User: The target is a bulb-type lectin domain-containing protein from Euteleosteomorpha.

Target sequence: MSKNYLSKNDELRKGDYLLSNNREFKAVFQDDGNFVIYGWKPVWHSDTADMHAVRVCMQSDCNLVMYTRDSKPLWHTNSAKDTCNMCRLHLTDEGKLVVSREYDEIWNSSNSKGMK

Starting nanobody, numbered sequentially along its chain: QVQLVESGGGLVQAGGSLRLSCAASGFTFSVHPMGWYRQAPGKQRELVAAISSSGGTDYADFVKGRFTISRGNAKNTVYLQMNSLSVEDTAVYYCATYEFSEETFEISFYWGQGTQVTVSS

Reply: All structures and binding effects here are computed estimates that only experiments could confirm.

User: What does G35->R do in the binder's CDR1?

Reply: It is predicted to be harmful. G35 lies at the edge of target W40, and with arginine there the binder cannot be placed reliably. A long, charged side chain may not fit beside that ring.

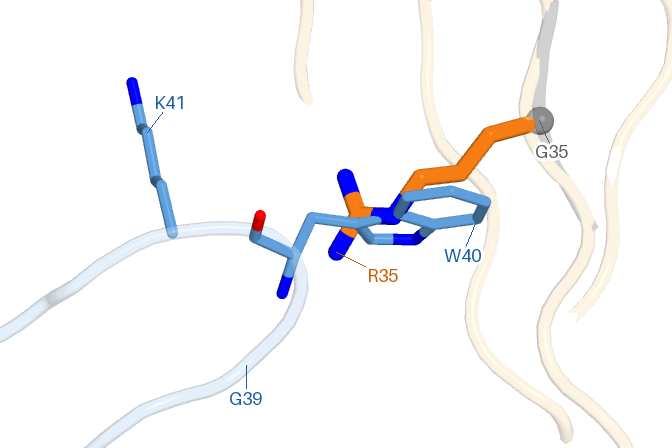
G35->R laid onto the earlier pose near target G39, W40 and K41, with the old residue gray, the new one orange and target residues blue. Here and below, any dashes link polar atoms that lie close in one sampled model; the text counts only contacts that most of the models share.

User: And I107->Q, in CDR3?

Reply: Predicted affinity rises sharply, making this variant the current lead. Isoleucine only grazes target G39, whereas glutamine hydrogen-bonds to its backbone, so the amide probably supplies a polar partner that a hydrocarbon cannot. Binder F100 also trades its contact with target G39 for a backbone hydrogen bond to target R23.

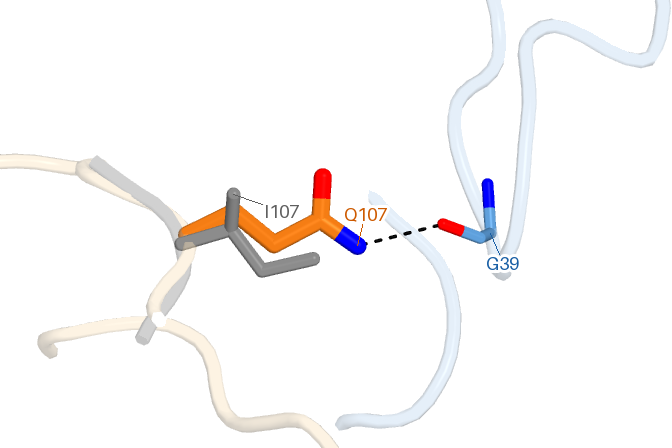
I107->Q beside target G39.

User: With Q107 in place, what about T104->R/F109->M?

Reply: Predicted affinity is lower than the current lead's. Binder position 104 remains marginal to target K26, and methionine, like phenylalanine, rests against target W40. Other CDR3 contacts shift, with both gains and losses. A flexible thioether may suit tryptophan less than a ring does, but neither substitution is isolated.

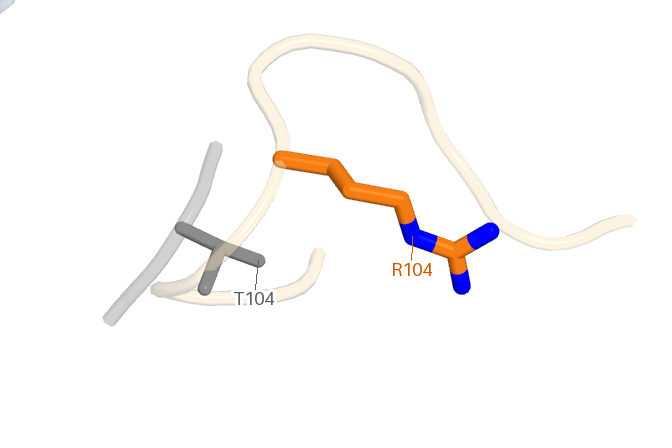
T104->R, with the old binder laid onto the new pose.

User: How does P33->N/E106->D fare?

Reply: The pair is predicted to destabilize the complex greatly. In CDR1, N33 keeps proline's contacts with target E24 and W40, adding target F25 and a backbone hydrogen bond to E24. Binder position 106 stays peripheral to target K26. Despite further new contacts, binder S53 loses its hydrogen bonds to target E24 and binder Y37 leaves target W40. Those losses may outweigh the gains, whichever substitution causes them.

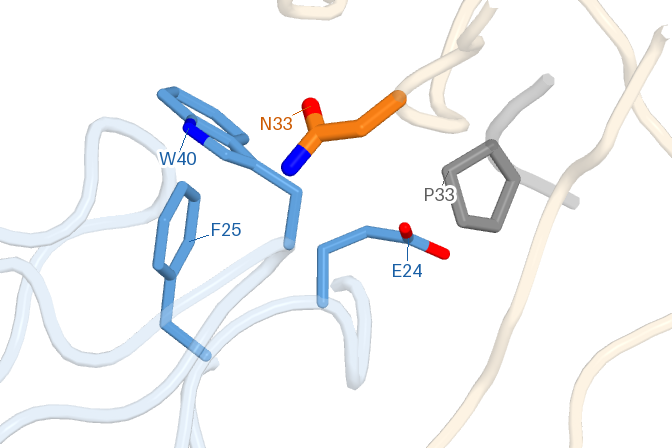
P33->N with target E24, F25 and W40.

User: What happens with F100->L?

Reply: Predicted affinity falls steeply. In CDR3, F100 lies against target L19, E24, F25, K26 and Y38. Leucine keeps most of these but loses Y38 and the backbone hydrogen bond to target R23, while binder Y98 stops nestling against target E24. Leucine is still hydrophobic, so its particular shape may be the problem.

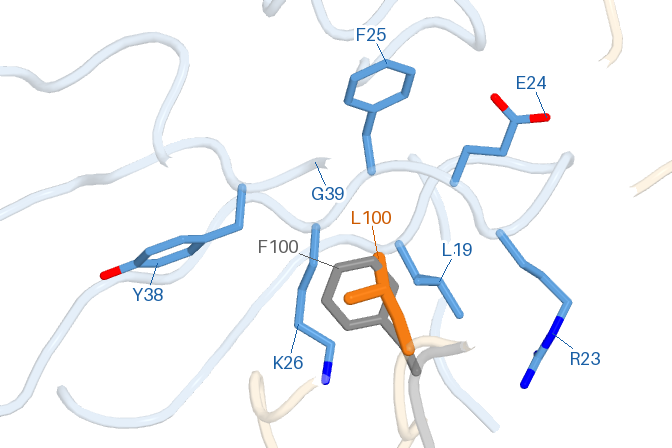
F100->L among target L19, R23, E24, F25, K26 and Y38.

User: And M34->W/Y98->K?

Reply: This is predicted to be very harmful. In the current lead, M34 hardly reaches target W40, while Y98 sits against target E24, G39 and W40 and hydrogen-bonds to the E24 backbone. The variant has no dependable bound model. Lysine may replace the ring poorly, or tryptophan may distort CDR1, but the two effects cannot be separated.

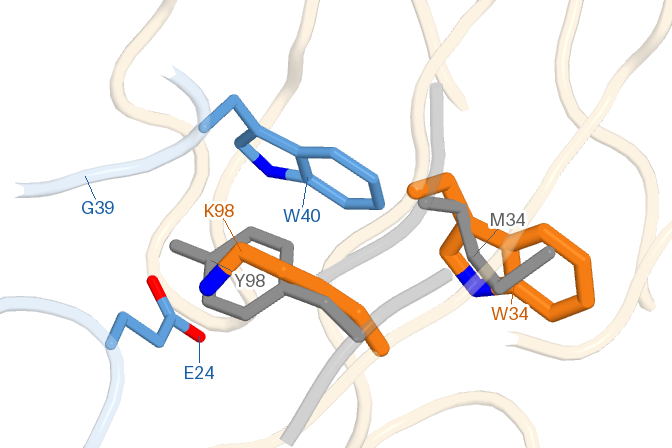
M34->W/Y98->K near target E24, G39 and W40.

User: What about Y98->L/F105->G?

Reply: Predicted affinity is far lower. L98 retains only target W40, giving up E24 and G39. G105 loses phenylalanine's packing against target Y17, K26 and V28, although its backbone still bonds to K26 and now also to Y17. Both substitutions remove contact surface, so this variant alone cannot assign the cost.

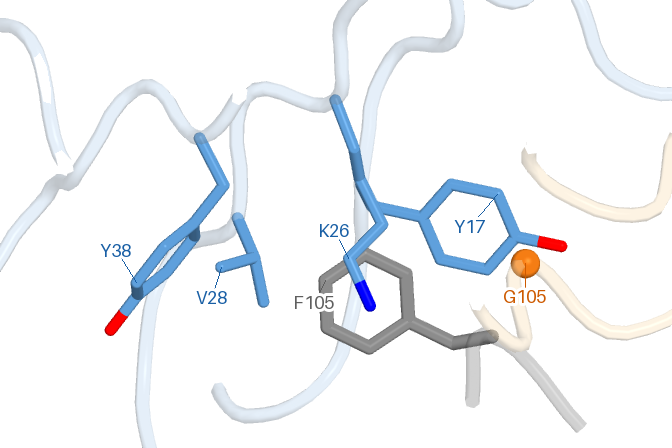
F105->G with target Y17, K26, V28 and Y38.

User: How does T104->E compare?

Reply: It is predicted to be harmless, with no real gain, so the current lead stays. Threonine only skims target K26, whereas E104 bonds to it through the backbone, without a salt bridge. Binder S101 and Q107 add hydrogen bonds, but binder F100 and E102 lose their links to target R23, including E102's salt bridge. These changes may cancel.

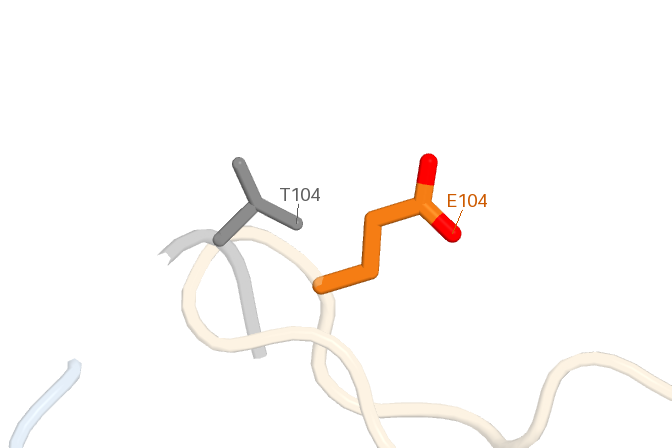
T104->E, with the earlier binder superimposed on the new pose.

User: What does Y98->F/F105->G do?

Reply: It is predicted to stabilize the complex, and both substitutions join Q107 in the current lead. F98 loses tyrosine's hydrogen bond but still covers target E24, G39 and W40. G105 again gives up side-chain packing and bonds through its backbone to target Y17 and K26, while binder F100 loses its bond to target R23.

This variant differs from Y98->L/F105->G only at position 98, so phenylalanine is clearly favored over leucine, probably because its flat ring spans more of the site. Glycine's own contribution remains unknown.

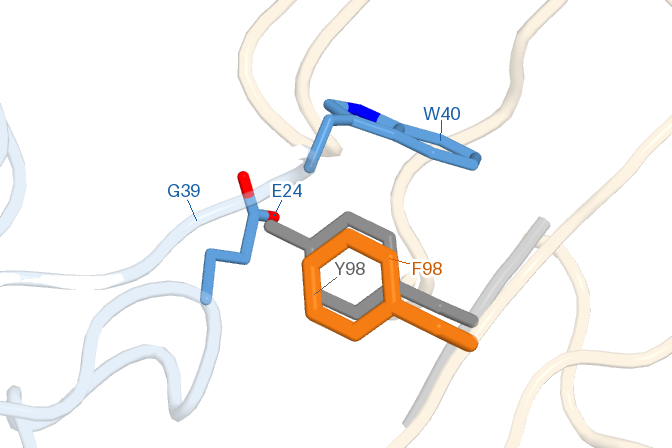
Y98->F beside target E24, G39 and W40.

User: From that lead, what about G35->Y/A50->V?

Reply: A large fall in predicted affinity follows. Y35 now presses against target W40, but V50 in CDR2 largely loses alanine's contact with it, and binder P33 and Y37 lose theirs. A new salt bridge from binder E99 to target R23 does not compensate. The added bulk plausibly displaces the tryptophan from its pocket, though either substitution could be responsible.

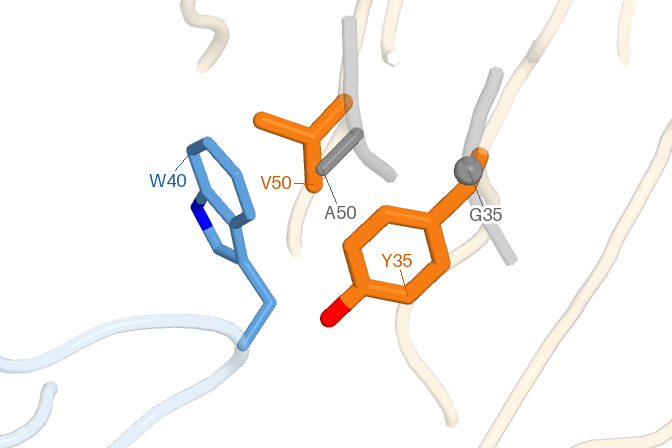
G35->Y/A50->V around target W40.

User: And T97->S?

Reply: Predicted affinity falls. Both threonine and serine make only glancing contact with target W40, so the contacts do not explain the result. Threonine's branched side chain may help support the base of CDR3.

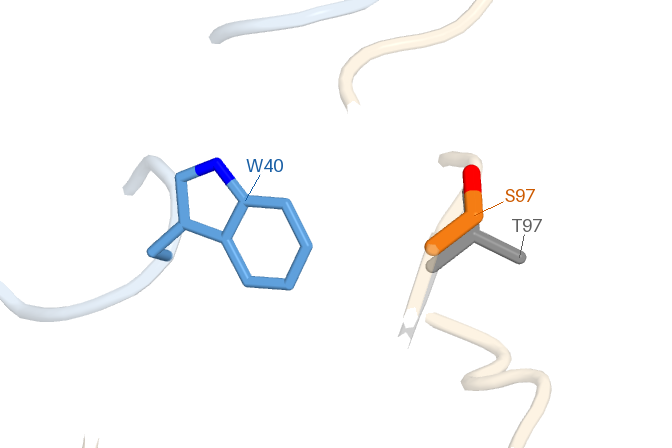
T97->S near target W40.

User: How does S53->N/A96->M fare?

Reply: Together they are predicted to be strongly destabilizing. S53 holds target E24 through backbone and side-chain hydrogen bonds, whereas N53 merely brushes target N22 and D93. A96 sits against target W40, but M96 finds no consistent partner, and binder F109 loses W40 too. New salt bridges elsewhere do not make up for this. Either position, or both, may need a small residue.

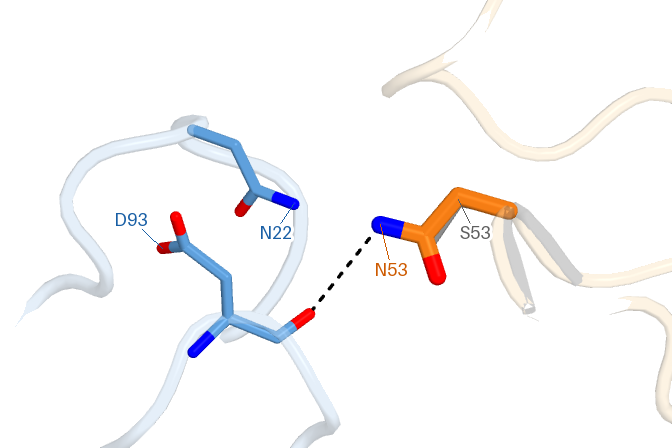
S53->N near target N22 and D93, with the old binder laid onto the new pose.

User: What about S52->N, in CDR2?

Reply: The substitution is predicted to be harmful. Serine and asparagine both sit at the fringe of target E24, and no contact change accounts for the difference.

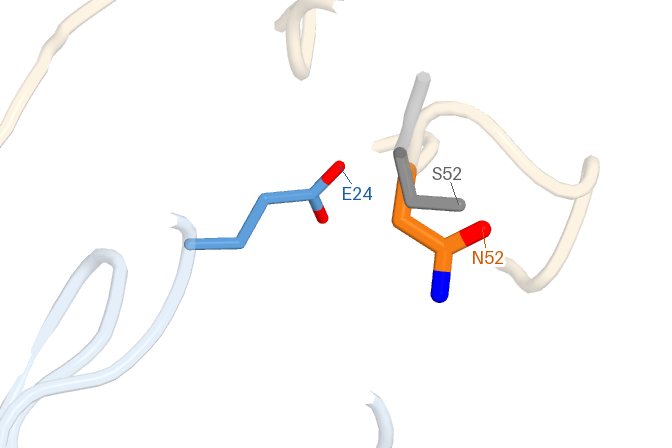
S52->N beside target E24.

User: And S52->Y?

Reply: Predicted affinity is much lower than the current lead's. Unlike serine, tyrosine reaches across target E24, F25, G39 and W40 and hydrogen-bonds to the W40 backbone, so the contacts alone would suggest a gain. With asparagine also disfavored, a possible inference is that larger residues fit here only with strain.

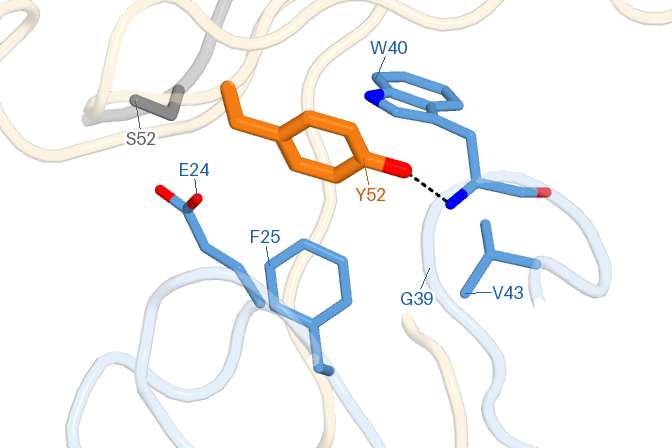
S52->Y with target E24, F25, G39, W40 and V43.

User: What does V31->L do?

Reply: Predicted affinity is essentially unchanged, and the current lead keeps valine. V31 lightly touches target N22 and E24, and leucine only N22. A conservative swap at this CDR1 edge probably has little to disturb.

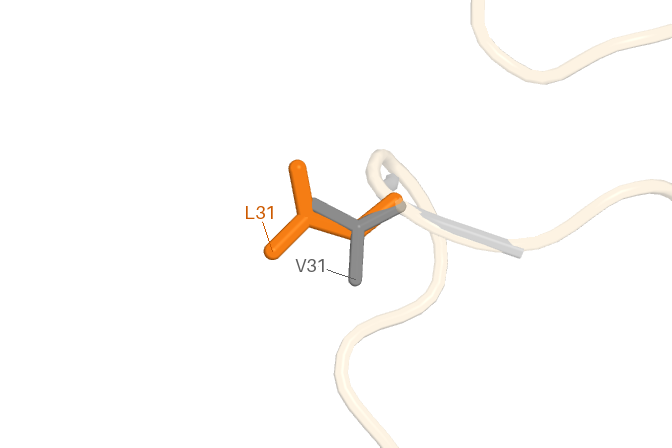
V31->L in the binder.

User: How about F100->I?

Reply: It is predicted to be helpful and enters the current lead. Isoleucine keeps target L19, F25 and K26 while giving up E24 and Y38, and binder E103 and T104 gain backbone hydrogen bonds to target Y17. A ring is evidently not required, and losing Y38 cannot by itself explain leucine's result. Branching nearer the backbone may settle the loop better, although leucine's result comes from an earlier lead.

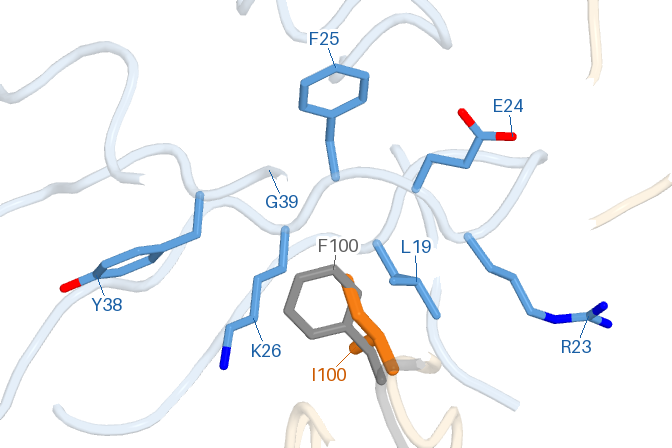
F100->I among target L19, R23, E24, F25, K26 and Y38.

User: Which design ranks highest overall?

Reply: The variant carrying Y98->F/F100->I/F105->G/I107->Q does, with far higher predicted affinity than the start and a confidently modelled interface.

Its sequence: QVQLVESGGGLVQAGGSLRLSCAASGFTFSVHPMGWYRQAPGKQRELVAAISSSGGTDYADFVKGRFTISRGNAKNTVYLQMNSLSVEDTAVYYCATFEISEETGEQSFYWGQGTQVTVSS

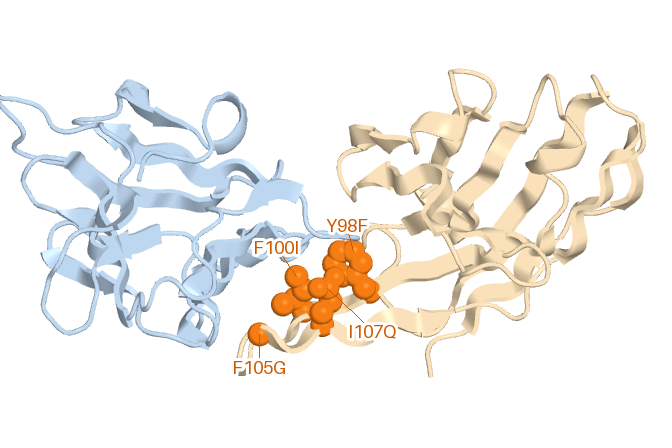
The whole final complex, with the target pale blue, the binder pale orange and side chains that differ from the start as orange spheres.

User: What does this target want from a binder?

Reply: The predictions favor a close-fitting hydrophobic pocket for target W40, lined by binder P33, Y37, L47, A50, A96, F98 and F109. An aromatic ring at 98 and isoleucine at 100, against target L19, F25 and K26, fare best among the variants.

They also favor polar anchors around that core. Binder S53 bonds to target E24, binder Q107 bonds to the backbone of target G39, and binder E102 forms a salt bridge with target R23. The CDR3 backbone from 102 to 105 bonds to target Y17, with G105 also reaching target K26.

They argue against leucine at binder position 98 or 100, arginine at 35, serine at 97 and larger residues at 52. Added bulk at 34, 50, 53 or 96 and replacement of P33 or F109 also look risky, though that evidence comes only from paired substitutions. Extra contacts tend not to raise predicted affinity when they disturb those already made with target W40 and E24.